Target, 6-carboxy-5,6,7,8-tetrahydropterin synthase: MAKYALGVNTDFTAKHYLAGGDFGPEGEPHAHDYRVEVVLEGDRLDEHGFLVDIVRVKAELGELVDRYRDNMLNDLPEFAGTSTGCEIFSRVVAEALRERLGLAGISRLRVKIWESAEAWAETRLDISPE

Starting antibody Fv (heavy chain H: and light chain L:, each numbered sequentially; target residues have no prefix): VH: EVQLQESGPSLVKPSQTLSLTCSVTGDSITEDNWSWIRKFPGNKLEYMGYIGLSGNTKYHPSLKSRISITRDTSKNQYYLQLNSVTTEDTATYYCARGLLDYWGQGTSVTVSS VL: DIVLTQSPATLSVTPGDSVSLSCRASQSISKYLHWYQQKSHESPRLLIKYATKLESGIPSRFSGSGSGTDFTLSINSVETEDFGMYFCQQFYSYPLTFGGGTKLEIK

All structures and binding changes described here were computed, and none was observed in an experiment.

The first mutant, L:Y94L, replaced a CDR-L3 tyrosine that rested against P77 and A80. It outperformed the starting design in silico and became the running best. The leucine kept the P77 contact and gave up A80, while L:K31 came near the like-charged R100. A compact, nonpolar side chain may suit the proline ring better than a long aromatic one.

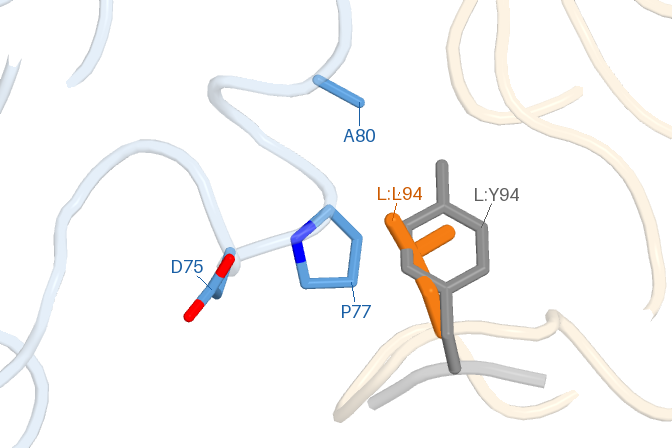
L:Y94L beside D75, P77 and A80, with the old side chain in gray, the new one in orange and target residues in blue. Dashes in these pictures mark polar contacts in a single prediction; the description keeps to bonds found in a majority of the models.

L:Y32Q changed a CDR-L1 tyrosine that lay against R67 and, in the running best, hydrogen-bonded to R100. The predicted effect was negative. Glutamine touched R67 and hydrogen-bonded to it, but the bond to R100 was gone, and L:K31 no longer sat near that arginine. A flexible amide is probably a poor substitute for a flat ring against arginine.

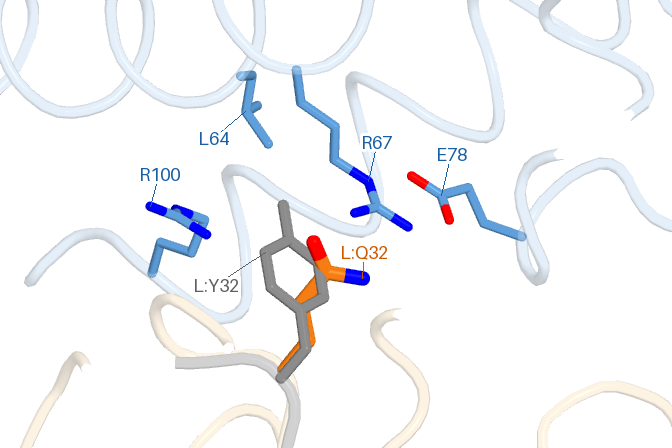
L:Y32Q with L64, R67, E78 and R100.

L:L94T exchanged the newly introduced leucine, which touched P77, for threonine. This mutant came out behind in the prediction, so leucine stayed. Threonine still reached P77, but being shorter and partly polar, it likely offered the proline less hydrophobic surface.

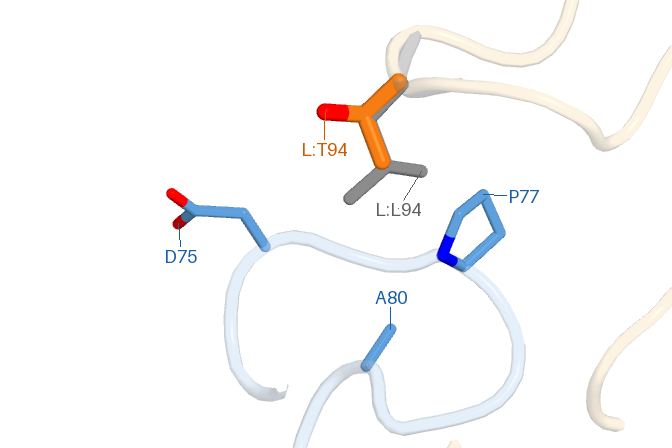
L:L94T with D75, P77 and A80.

H:N33D put a charge on the CDR-H1 asparagine that hydrogen-bonded to the backbone of A80. The result was a large predicted loss. The antibody adopted a different pose, with the aspartate forming a salt bridge to the target's K58. Aspartate lacks asparagine's hydrogen-bond donor, which may have been needed to anchor the original pose.

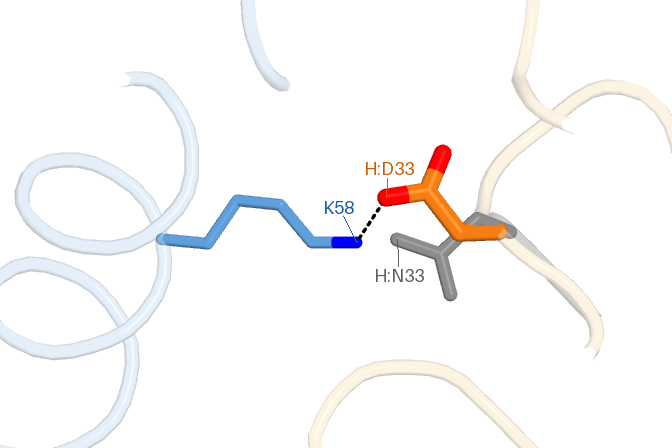
H:N33D near the target's K58, with the old binder laid onto the new pose.

L:K53D reversed the charge of a CDR-L2 lysine that only grazed R98 and E99. It underperformed the running best in silico. The aspartate made similarly faint contact, with E99 and R100. Placing an acid near E99 may have been unfavorable, though such weak contacts explain little.

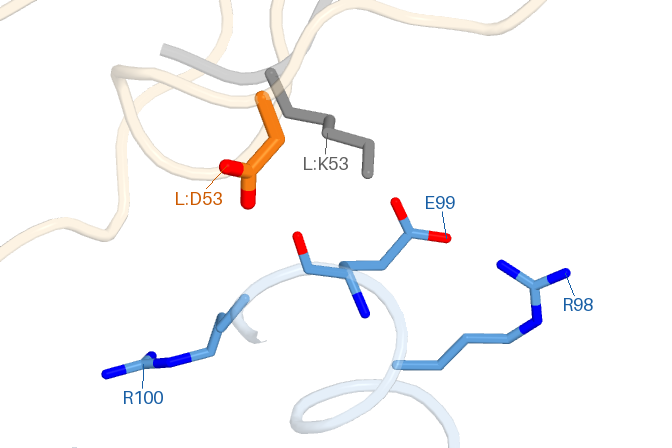
L:K53D with R98, E99 and R100.

H:G52R introduced a long, charged side chain at a CDR-H2 glycine that just brushed G81. By the model, the mutant was far less likely to bind. It could not be placed on the target with confidence, so no new contacts could be read. There may be no room for arginine so close to the target's loop.

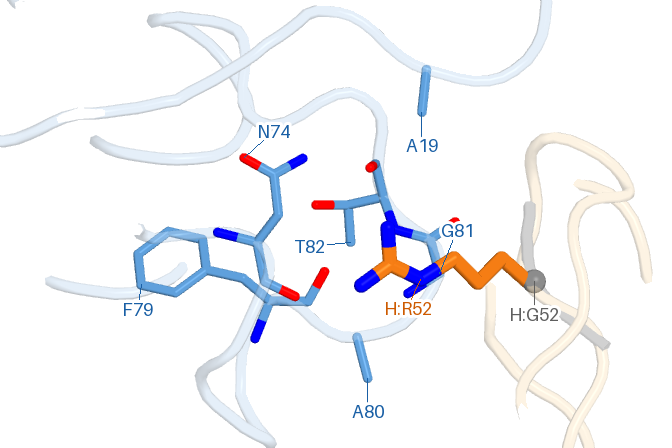
H:G52R laid onto the earlier design's pose, with A19, N74, F79, A80, G81 and T82.

L:Y32D substituted aspartate for the tyrosine that contacted R67 and R100. The predicted effect was strongly negative, and no reliable pose emerged. An acid might seem a natural partner for arginines, but together with the glutamine result, this suggested that the ring's size and reach mattered more than polarity or charge.

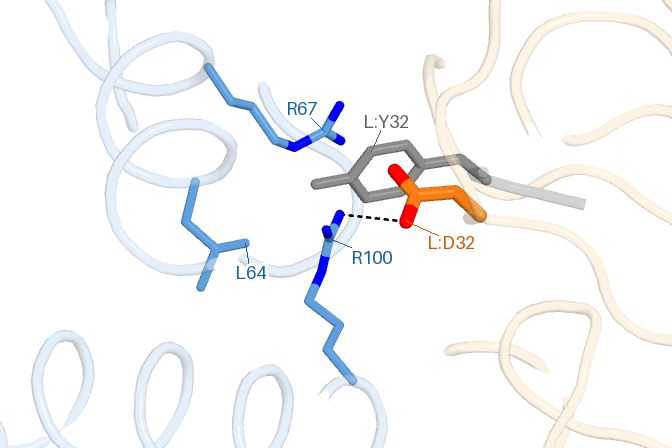
L:Y32D with L64, R67 and R100.

L:Y92W enlarged a CDR-L3 tyrosine whose backbone hydrogen-bonded to R67. It gave a predicted gain and joined L:Y94L in the running best. The backbone bond survived and the tryptophan also pressed against R67, although H:L53 lost its packing against G81. The broad indole ring probably covers arginine well, as in a cation–π interaction.

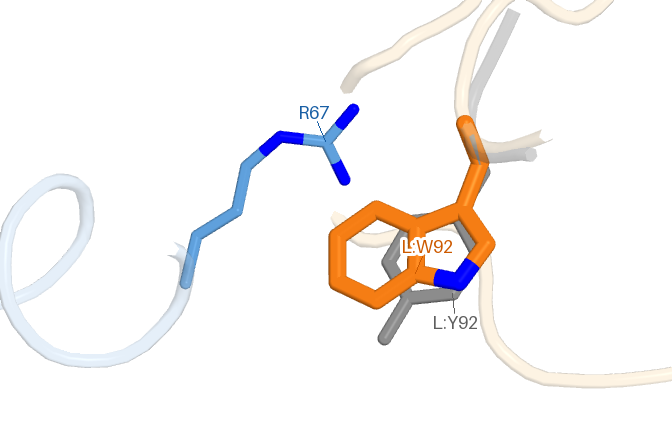
L:Y92W with R67.

H:S54N altered a CDR-H2 serine that touched G20. The mutant came out about level in the prediction and was not kept. Asparagine retained the G20 contact and added a hydrogen bond to the backbone of A19. That bond may have done little more than replace one with water.

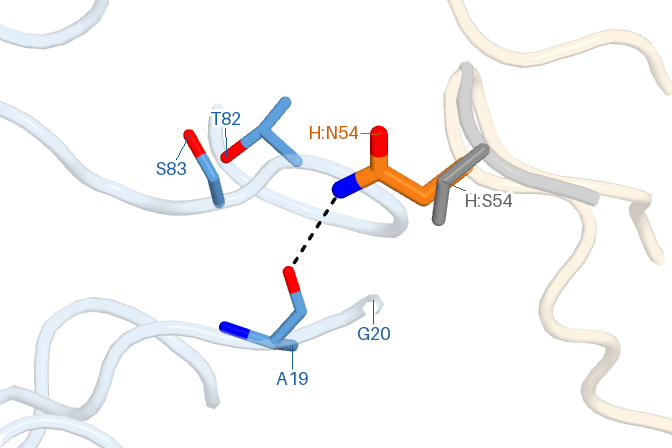
H:S54N with A19, G20, T82 and S83.

H:Y50L removed a CDR-H2 aromatic ring that sat against A80 and G81 and hydrogen-bonded to the G81 backbone. The model rated this mutant more likely to bind, and it became the running best. Leucine touched only A80, but H:S54 now hydrogen-bonded to the G81 backbone, including through its own main chain. Elsewhere, L:Y50 lost contact with A96. The smaller side chain may have let CDR-H2 settle more closely against the target's loop.

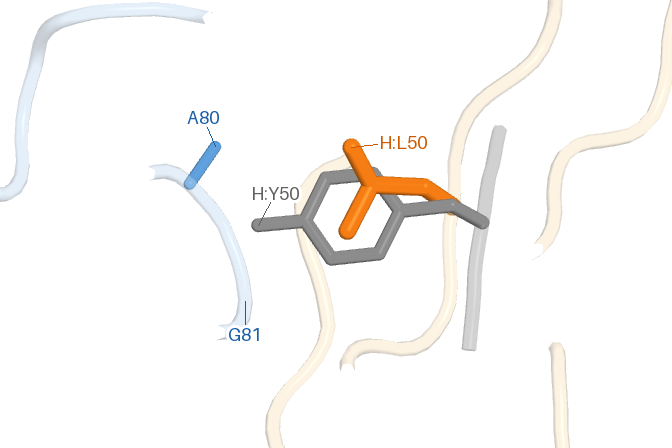
H:Y50L with A80 and G81.

H:L53E placed an acid at a CDR-H2 leucine that touched T82 and shared a backbone hydrogen bond with G81. The predicted effect was neutral, and leucine was retained. Glutamate preserved those interactions and added a salt bridge to R91. The cost of stripping water from the charges may have cancelled any benefit.

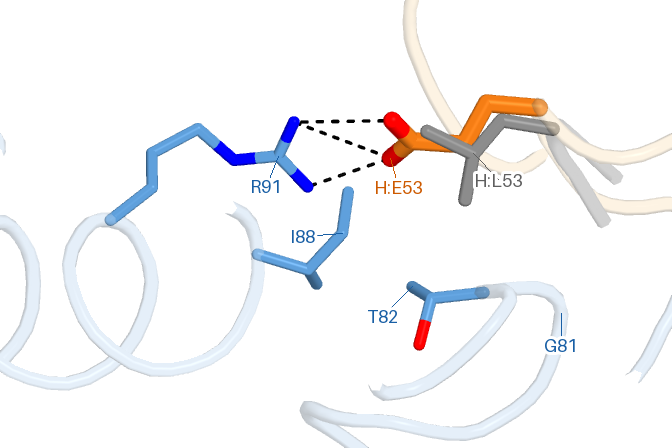
H:L53E with G81, T82, I88 and R91.

H:G52D put a short acidic side chain on the glycine that lightly touched G81. It fell far behind the running best in the prediction. Aspartate made fuller contact with G81, but H:L50 lost A80, and H:S54 lost its hydrogen bonding to G81. Even this modest side chain seems to have wedged the loops apart.

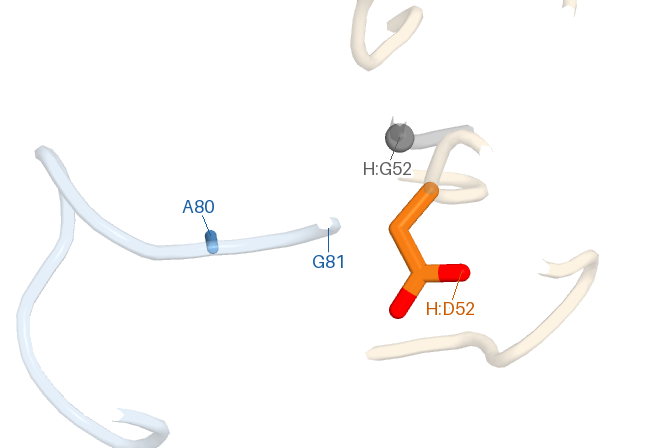
H:G52D with A80 and G81.

H:S54T added a methyl group to the serine, which by then hydrogen-bonded to G81 and touched T82. There was no clear predicted change, so serine stayed. Threonine contacted S83 in place of those residues. The contacts do not explain why this exchange cost nothing, but as with asparagine, the position appeared tolerant of small polar residues.

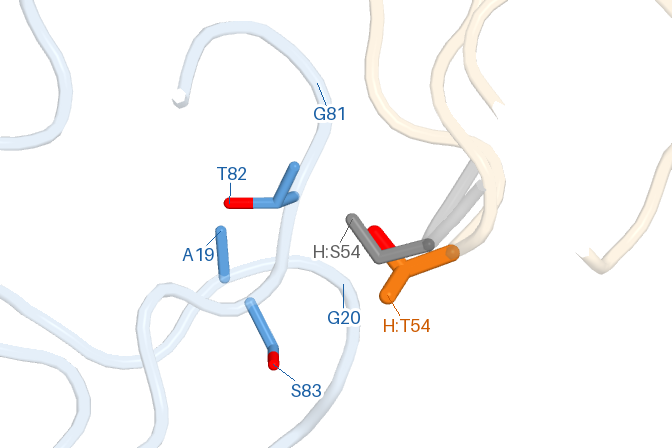
H:S54T with A19, G20, G81, T82 and S83.

H:G52H set an imidazole ring on the glycine next to G81. It underperformed by a wide margin in silico. Histidine lay against G81 and T82, and new contacts formed between H:N56 and G81, H:K58 and A80, and L:F91 and R67. However, H:N33 lost its bond to A80, and H:L53 lost both G81 and T82. The new contacts apparently could not make up for those displaced.

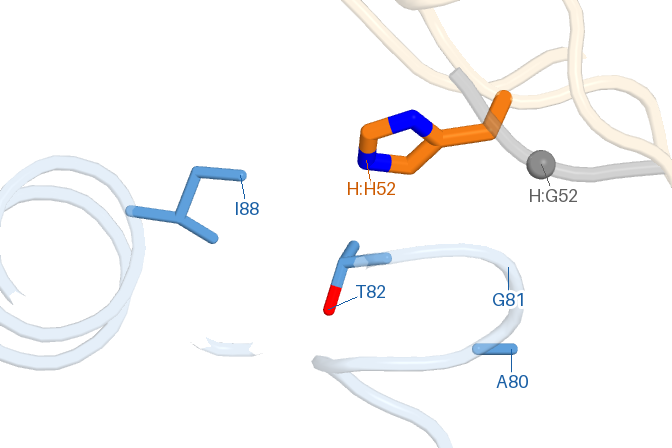
H:G52H with A80, G81, T82 and I88.

H:G52Q tried a neutral, flexible side chain at the same glycine bordering G81. A large predicted loss followed, and the model found no pose it could trust. Basic, acidic, aromatic and amide side chains had all fared much worse than glycine, which pointed to a lack of space or a need for glycine's backbone freedom.

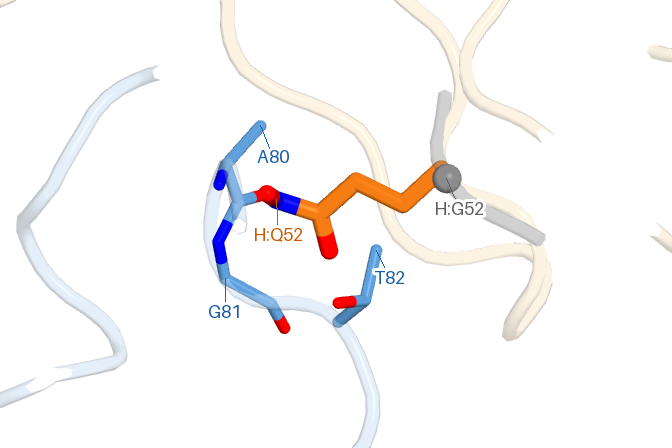
H:G52Q with A80, G81 and T82.

The best design overall carried H:Y50L/L:Y92W/L:Y94L. It came out far ahead of the starting design in the prediction, with a confidently modelled interface.

Final sequence: VH: EVQLQESGPSLVKPSQTLSLTCSVTGDSITEDNWSWIRKFPGNKLEYMGLIGLSGNTKYHPSLKSRISITRDTSKNQYYLQLNSVTTEDTATYYCARGLLDYWGQGTSVTVSS VL: DIVLTQSPATLSVTPGDSVSLSCRASQSISKYLHWYQQKSHESPRLLIKYATKLESGIPSRFSGSGSGTDFTLSINSVETEDFGMYFCQQFWSLPLTFGGGTKLEIK

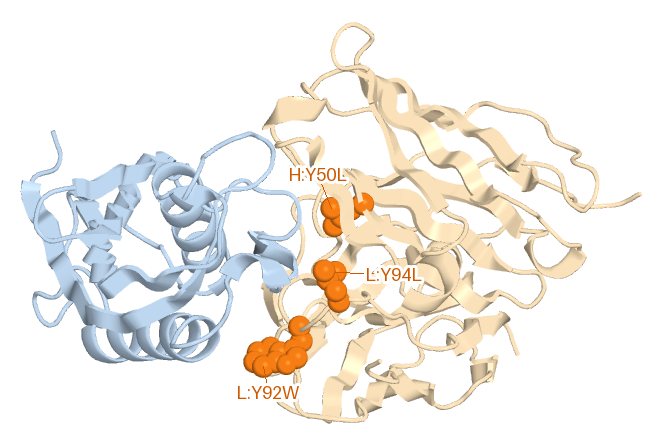
The whole final complex, with the target in pale blue, the binder in pale orange and the side chains that differ from the start as orange spheres.

The predictions favor a binder that fits closely around the target's stretch from P77 to T82. P77 was covered by leucines at L:94, L:96 and H:99, and at L:94 leucine was preferred to both tyrosine and threonine. Beside A80, the favored residues were leucine at H:50 and asparagine at H:33, which hydrogen-bonded to the target's backbone. Glycine at H:52 appears to let H:53 and H:54 reach the backbone of G81, while the side chains at those neighboring positions tolerated the polar replacements tried.

At R67, the predictions favor aromatic rings, with tyrosine at L:32 and tryptophan at L:92. The final model also had salt bridges from L:K31 to E60 and E63, from L:K49 to E99 and from H:K58 to D75, although none of these lysines was mutated to test its contribution.

The changes to avoid, by the model, are adding bulk at H:52, replacing the L:32 ring with a smaller polar side chain, and putting aspartate at H:33 or L:53. An extra hydrogen bond or salt bridge from H:53 or H:54 brought no predicted gain. The predicted gains all came from refitting hydrophobic and aromatic side chains against P77, A80 and R67.